Client: This site mixes aromatic rings and a methionine with lysines, histidines and exposed backbone, so a binder has to cover greasy surface without stranding polar groups. The target is an iron chaperone from Enterococcus, and the binder is a 64-residue minibinder.

Target sequence: MDAYLHAQPLARQEILTKVRQLIRQGAPEAIEKISYGMPTFWQGENVVHFANFKHHLGFYPTPEAISHFANQLTDYKTSKGAVQFPYSQAIPYELIGDITRWKVAQMEKK

Starting binder: SERIEEILNERVKRILEKMGNNDEMREKFIDSMMDILGSGSPNWVKELFKLFDEAEEEIEEAAQ

Computed backbone of the complex, before any changes:
């Protein structure tokens, strides 16, 4: 995790560190690792991934989360298991935390 | 299954290193990979290796 963040452009490191912190707060028992080339939070299975791109943050909370939060994601570009948060807009830290907490809650009910 | 994931992760690492800062290739590759992993397909390992082969082909074509 640390090596990935430190390899990113300095201008992005503050935003990515805050994303990491909000996800950690939403998944306090998750382990941080790199999986599929991305920062990953893992708690018996993968909770969420994220990745830095030049113009946006890629967030990968699984297809179930994208479907569940669809009404709150209408302003963002999405695919089946991904959402883009452009750096030209404020990063929605609270929404990232909400999605992460929802994912953990679903996993703990199983 | 852990050995399979280790093999997959190592190949993904090498592919992403070859893509470098090409955001278009990286995003397309990552999105496709996450779609396969989230699909529930019983053939997801085979589908990932096919994606990996296609990604390396695309990298080679872009280098020409």

Consultant: Every structure and binding change here is a computational prediction, not an experimental observation. The binder's first helix lies against target Tyr36 and Gly37, while its second runs from target Phe53 and Lys54 across Met38 and Tyr60. Each round edits the baseline, the best binder so far, beginning with this one.

Client: Is glutamate in place of Asp23 a gain-of-affinity edit?

Consultant: No, predicted affinity falls. Asp23, on the second helix, rests against target Phe53 and Lys54 and hydrogen bonds to the Lys54 backbone. Glutamate only grazes them, and binder Arg26 loses its hold on target Asn52 and Phe53. The charge is the same, so the extra length probably spoils the fit. The baseline stays.

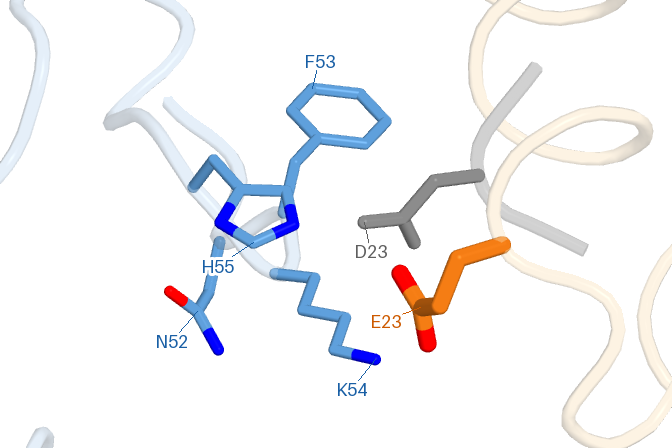
Glutamate in place of Asp23 near target Asn52, Phe53 and Lys54, with the old side chain gray, the new one orange and target residues blue. Here and below, any dashes link polar atoms that lie close in one sampled model; only those that persist from model to model count as bonds in the text.

Client: Is it true that asparagine in place of Asp23 leaves binding unaffected?

Consultant: No, binding is predicted to rise. Asparagine keeps aspartate's reach, packing and bond to the target Lys54 backbone, and a neutral amide may be cheaper to shield from water. Binder Asp31 also gains a hydrogen bond to target Gln84, though binder Arg26 and Glu27 lose theirs to target Asn52 and His56. Asn23 joins the baseline.

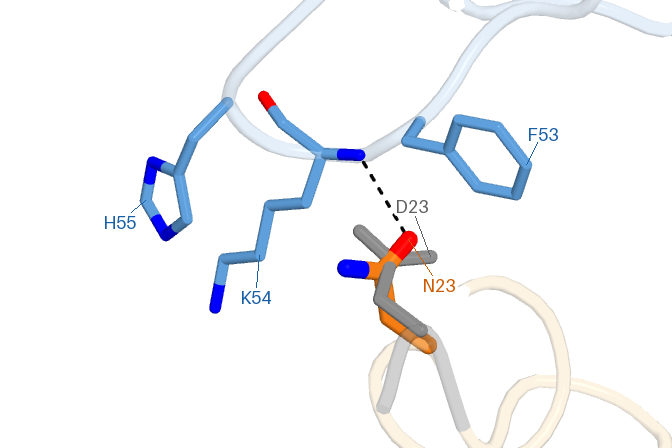
Asparagine in place of Asp23, beside target Phe53, Lys54 and His55.

Client: Where does the variant with glutamate in place of Asp31 and alanine in place of Gly38 stand?

Consultant: Ahead of the baseline, by prediction. Further along the second helix, Gly38 hardly reaches target Pro63 and Lys80, whereas alanine's methyl settles against both. Glu31 keeps aspartate's hydrogen bond to target Gln84 but gives up Tyr60 and Ala82, and binder Asn23 loses its backbone bond. Added packing and alanine's preference for helices could explain the gain, but neither edit is isolated. Both carry forward.

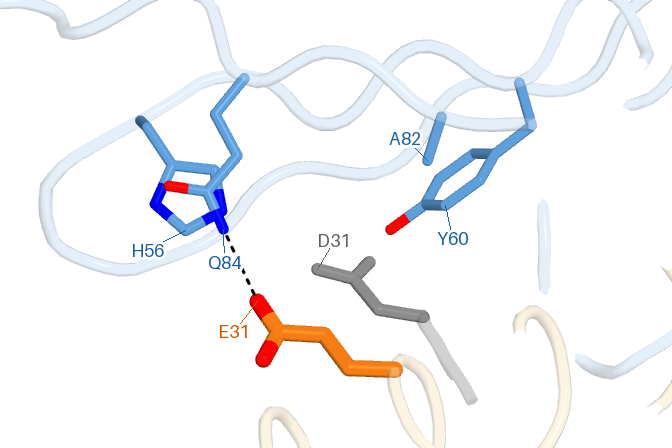
Glutamate in place of Asp31, with target Tyr60, Ala82 and Gln84.

Client: How does serine in place of Asp35 alter the interaction?

Consultant: It leaves the modelled interaction about the same. Asp35 hydrogen bonds to Ser79 in a target loop, while serine finds no lasting partner. That bond seems to be worth little, perhaps because water can replace it. Asp35 stays.

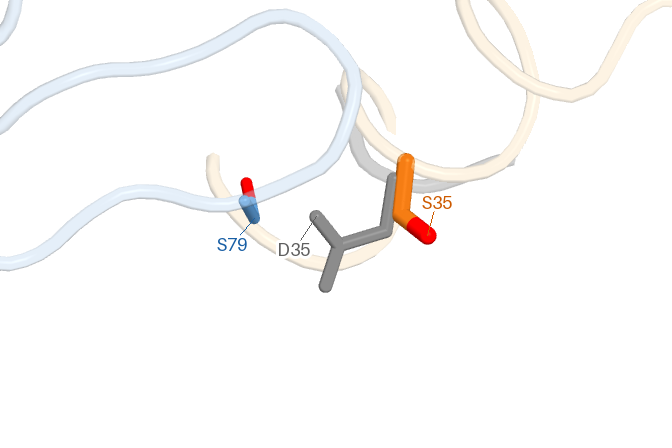
Serine in place of Asp35, near target Ser79.

Client: Is lysine in place of Glu27, with leucine in place of Ile30, neutral for binding?

Consultant: No, it is predicted to be very detrimental. Glu27 lies against target Phe53 and His56, and Ile30 against target Met38 and Phe53. The variant has no reliable placement, so its contacts cannot be read. Reversed charge near target Lys54 or altered branching in the middle of the interface could be responsible. Neither edit is kept.

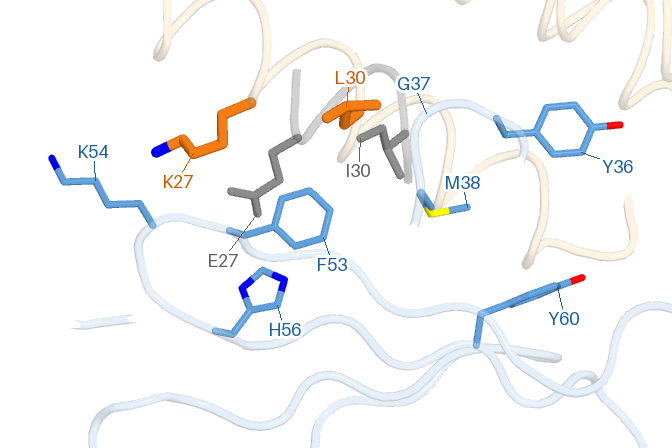
Lysine in place of Glu27 and leucine in place of Ile30, with target Met38, Phe53 and His56.

Client: Do glutamate in place of Asp35 and glycine in place of Ala38 gain affinity?

Consultant: No, they reduce predicted affinity. Glu35 still bonds to target Ser79, but glycine gives up most of alanine's packing on target Pro63 and Lys80. The missing methyl is the likelier cause, although the paired edits leave that unproven. The baseline holds.

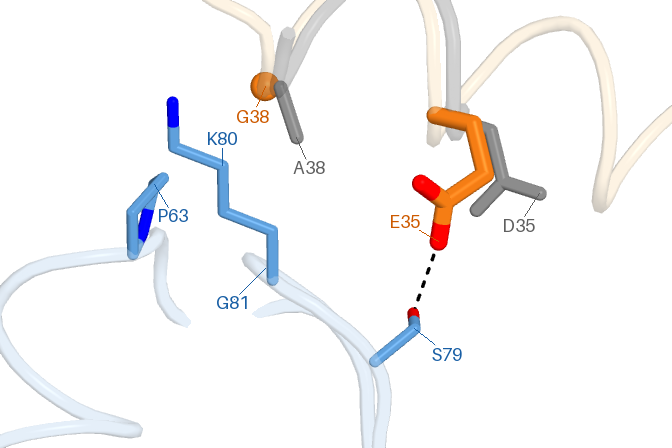
Glutamate in place of Asp35 and glycine in place of Ala38, with target Pro63, Ser79 and Lys80.

Client: Would proline in place of Asn9 leave binding unaffected?

Consultant: No, predicted binding drops sharply. Asn9, in the first helix, hydrogen bonds to the backbone of target Tyr36, and with proline no dependable complex emerges. Proline cannot donate a hydrogen bond and tends to kink helices, either of which could matter. Asn9 stays.

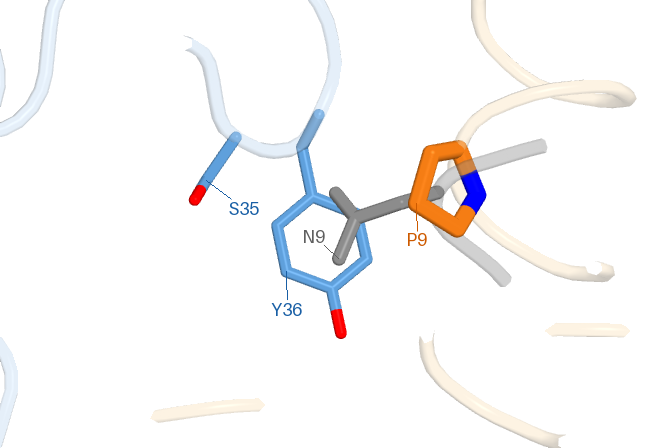
Proline in place of Asn9, with target Ser35 and Tyr36.

Client: Where do isoleucine in place of Leu8 and leucine in place of Glu27 put the binder?

Consultant: Ahead of the baseline in the predictions. Leu8 only brushes target Tyr36, whereas isoleucine packs against it. Leu27 covers target Phe53 and His56 as glutamate does, but without bringing a charge against the rings. Binder Asn23 and Glu31 regain hydrogen bonds to the target's Lys54 backbone and Tyr60, while binder Ser39 loses a backbone bond to target Lys80. Either edit may supply the gain, and both enter the baseline.

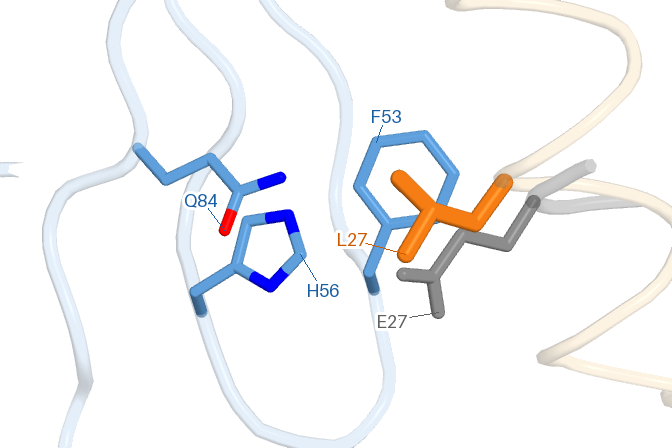
Leucine in place of Glu27, with target Phe53, His56 and Gln84.

Client: How do leucine in place of Asn23 and tyrosine in place of Leu27 alter the interaction?

Consultant: The predicted interaction is greatly diminished. The binder shifts: Leu23 leaves target Lys54 for Pro9, and Tyr27 leaves target His56, hydrogen bonding to target Gln8 and Asn52. Bonds to target Tyr60 and Ser79 disappear. Losing the polar anchor or adding a bulky ring may displace the helix, and the new contacts evidently don't compensate. Both edits are dropped.

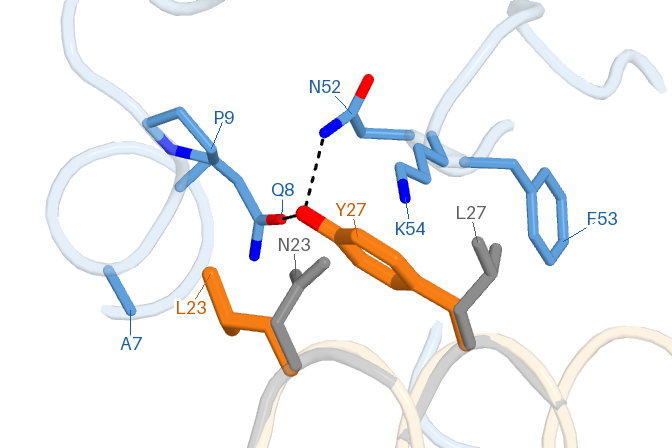
Leucine in place of Asn23 and tyrosine in place of Leu27, with the old binder laid onto the new pose near target Gln8, Pro9, Asn52 and Phe53.

Client: Is serine in place of Val12 a neutral edit?

Consultant: No, it is computed to be detrimental. Both side chains touch target Tyr36 from the first helix, but a small hydroxyl presumably covers the ring less well than valine's methyls. Binder Arg26 regains contacts with target Asn52 and Phe53 without rescuing the result. Val12 stays.

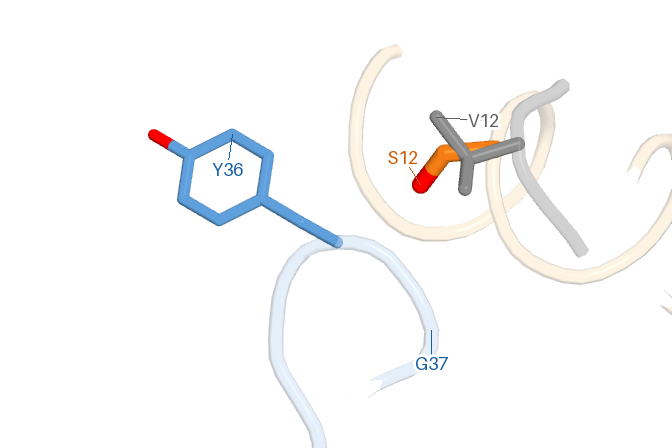
Serine in place of Val12, with target Tyr36 and Gly37.

Client: Does phenylalanine in place of Arg26 gain affinity?

Consultant: No, predicted affinity falls steeply. Arg26 only skims target Tyr4, Asn52 and Phe53. Phenylalanine packs against Phe53, but binder Asn23 loses its bond to the target Lys54 backbone. The ring may disturb that neighboring anchor, though the contacts hardly account for so large a loss. Arg26 stays.

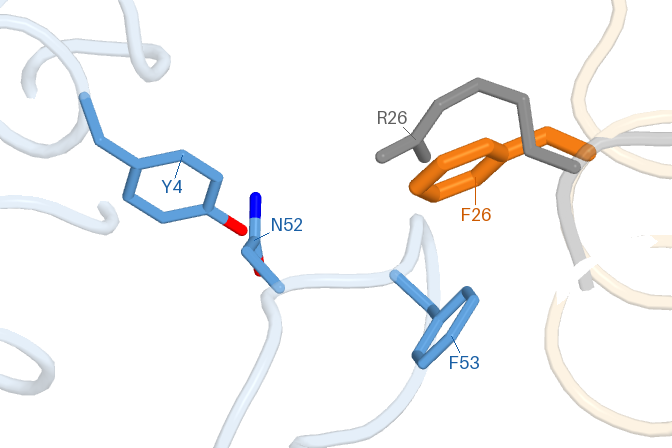
Phenylalanine in place of Arg26, with target Tyr4, Asn52 and Phe53.

Client: Is it true that tyrosine in place of Ile8 and tryptophan in place of Leu37 leave binding unaffected?

Consultant: No, binding is expected to drop severely. Ile8 and Leu37 meet target Tyr36 from different helices, and with both enlarged the binder has no trustworthy position. Crowding is plausible, but neither ring can be singled out. The baseline is unchanged.

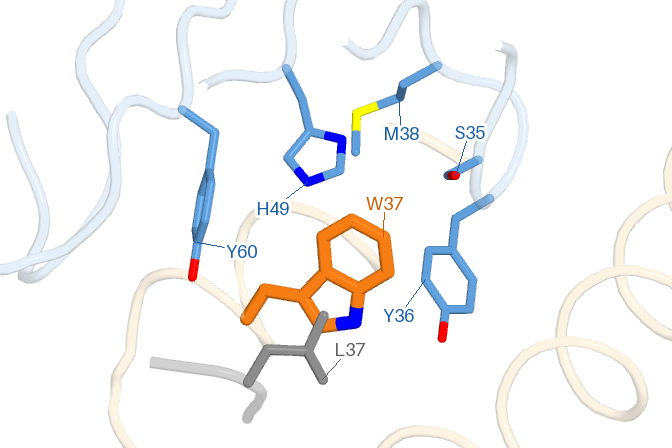
Tryptophan in place of Leu37, with target Tyr36, Met38, His49 and Tyr60.

Client: Where does phenylalanine in place of Leu27, with leucine in place of Ala38, stand?

Consultant: Far behind the baseline, as modelled. Phe27 keeps target Phe53 and His56 and adds Gln84. Leu38 touches target Pro63 and Gly81 but loses alanine's packing and backbone hydrogen bond with Lys80, and binder Asp35 lets go of target Ser79. Bulk at 38 may push that loop away, though Phe27 could contribute. Neither is kept.

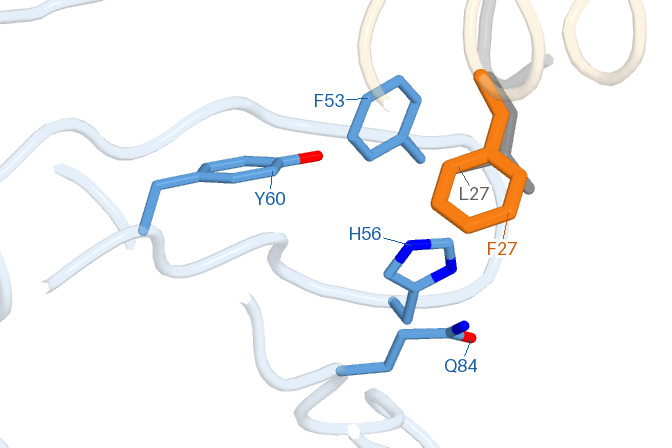
Phenylalanine in place of Leu27, with target Phe53, His56 and Gln84.

Client: How do aspartate in place of Asn23 and histidine in place of Glu31 alter the interaction?

Consultant: It is diminished in the prediction. Asp23 keeps the bond to the target Lys54 backbone, while His31 keeps glutamate's bond to target Tyr60 and adds packing on Gln84. Binder Arg26 and Ile30 gain contacts too, so the contacts don't explain the loss. It does agree with the earlier preference for asparagine at 23, though histidine's share is unknown. The baseline holds.

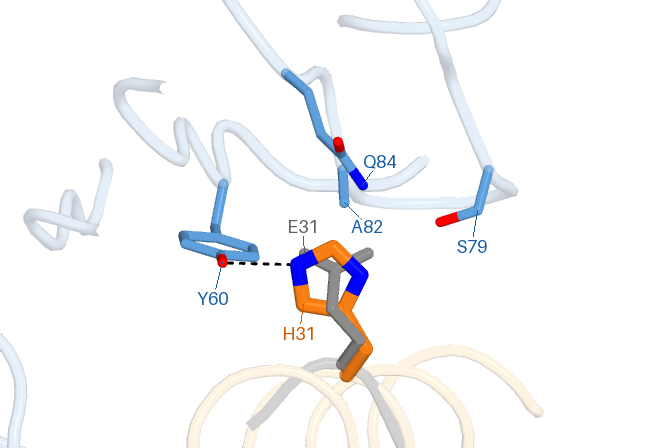
Histidine in place of Glu31, with target Tyr60, Ala82 and Gln84.

Client: Are phenylalanine in place of Arg26 and glutamine in place of Glu31 neutral together?

Consultant: No, they are strongly detrimental by prediction. Phe26 again meets target Phe53 while binder Asn23 loses its backbone bond. Gln31 trades target Tyr60 for a hydrogen bond to Ser79, and binder Leu16 leaves target Gly37. Phe26 alone already brings a large loss, so this says little about glutamine. Both are discarded.

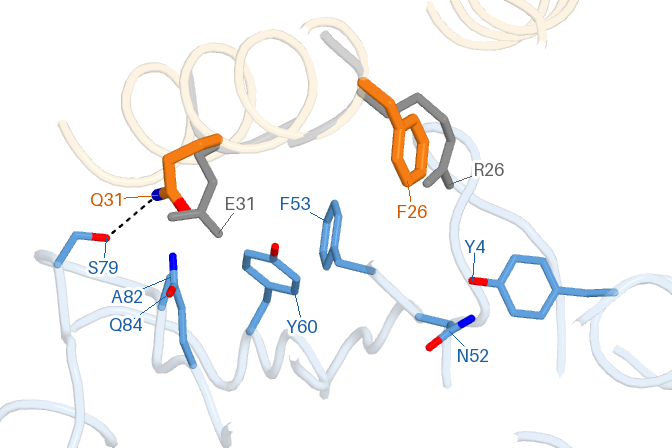
Phenylalanine in place of Arg26 and glutamine in place of Glu31, with target Phe53, Tyr60 and Ser79.

Client: Is phenylalanine in place of Leu16 a gain-of-affinity edit?

Consultant: No, computed affinity is much lower. Either residue lies against target Gly37, but with phenylalanine the second helix loses its hydrogen bonds to target Tyr60 and Ser79. Glycine offers only backbone to rest on, so a rigid ring there may tilt the binder. Leu16 stays.

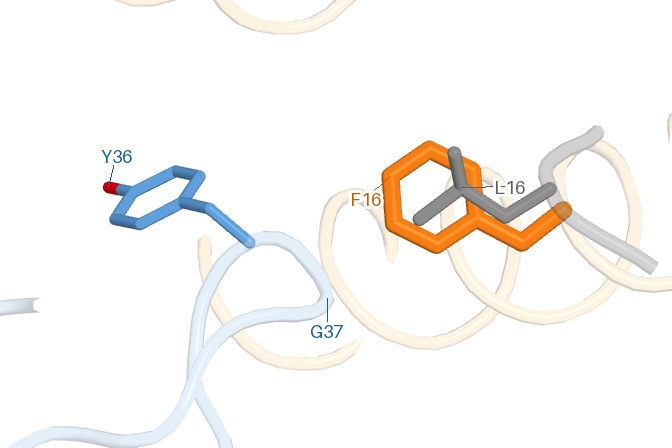
Phenylalanine in place of Leu16, with target Tyr36 and Gly37.

Client: Would lysine in place of Arg26 and valine in place of Ala38 leave binding unaffected?

Consultant: No, predicted binding drops a long way. Lys26, like arginine, makes only glancing contact with target Phe53. Val38 still packs on target Pro63 and Lys80 but lacks alanine's backbone bond, and the bonds to target Tyr60 and Ser79 go too. Valine may be too wide here and suits helices less well, but lysine cannot be cleared. Neither carries forward.

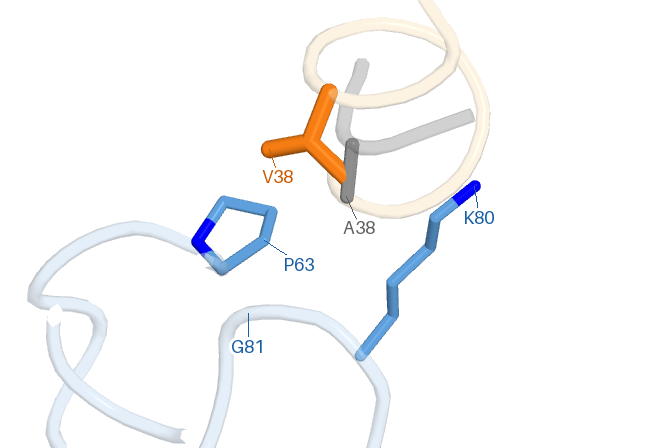
Valine in place of Ala38, with target Pro63, Lys80 and Gly81.

Client: Where does valine in place of Ile30 stand?

Consultant: About level with the baseline in predicted binding. Valine keeps the same branching and still packs against target Met38 and Phe53, so isoleucine's extra carbon appears dispensable. Ile30 remains.

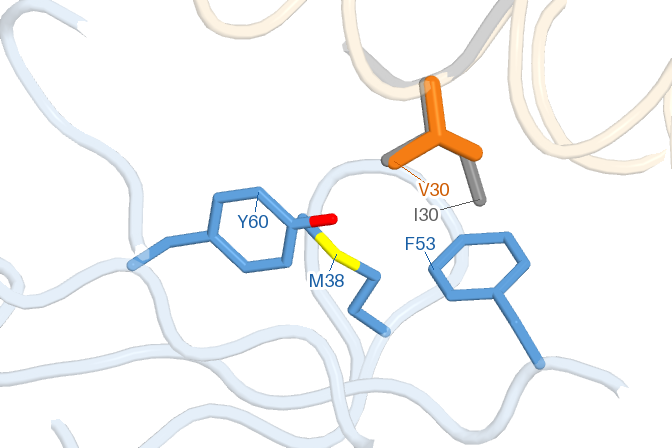
Valine in place of Ile30, with target Met38, Phe53 and Tyr60.

Client: How does valine in place of Met33 alter the interaction?

Consultant: The modelled interaction is diminished. Methionine reaches from the second helix to target Tyr36, which the shorter valine scarcely touches. The binder shifts toward new contacts with target Phe53, while binder Leu16 and Asn23 lose target Gly37 and Lys54. Methionine's flexible length probably helps hold the binder in position. Met33 stays.

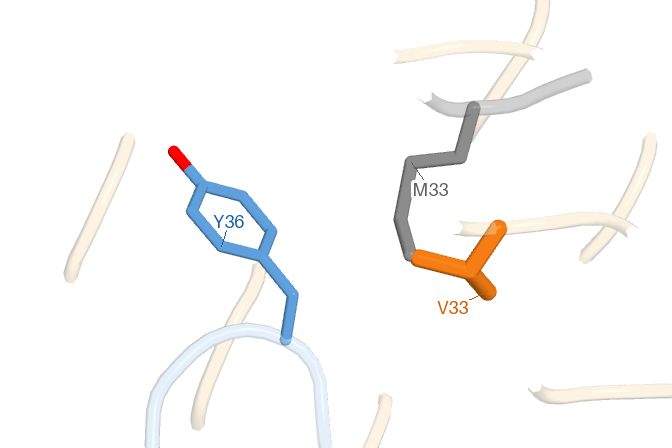
Valine in place of Met33, beside target Tyr36.

Client: Which design comes out best overall?

Consultant: The baseline carrying Ile8, Asn23, Leu27, Glu31 and Ala38. It is predicted to bind far better than the start, with a confidently modelled interface.

Final binder: SERIEEIINERVKRILEKMGNNNEMRLKFIESMMDILASGSPNWVKELFKLFDEAEEEIEEAAQ

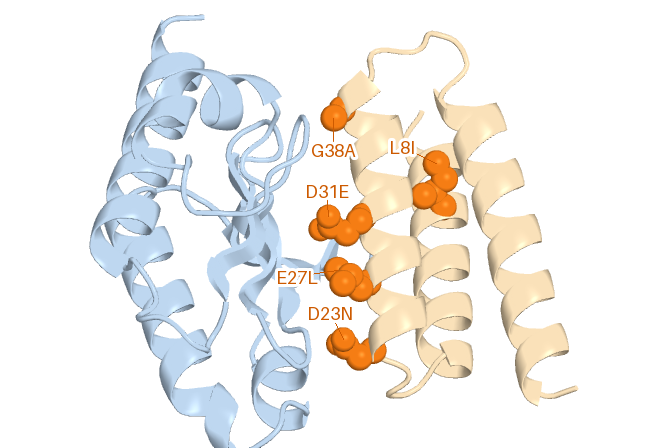
The whole final complex, with the target pale blue, the binder pale orange and side chains that differ from the start as orange spheres.

Client: What does this target want from a binder?

Consultant: The predictions favor nonpolar, non-aromatic side chains around target Tyr36, supplied by binder Ile8, Val12, Met33 and Leu37, with Leu16 over target Gly37. Along the second helix, they favor leucine at 27 against target Phe53 and His56, and isoleucine or valine at 30 against target Met38 and Phe53. Binder Met34, never varied, covers target Met38 and Tyr60. Alanine at 38 fits target Pro63 and Lys80, although the evidence at 8, 27, 31, 37 and 38 comes only from paired edits.

For polar contacts, they favor binder Asn9 and Asn23 bonding to the target backbone at Tyr36 and Lys54, and Glu31 meeting target Tyr60. The bond from binder Asp35 to target Ser79 appears optional.

They disfavor proline at 9, serine at 12, valine at 33, acids at 23, and phenylalanine at 16 or 26. Variants with anything larger than alanine at 38 also fare poorly, as does every variant that adds an aromatic ring, even when that ring makes new contacts.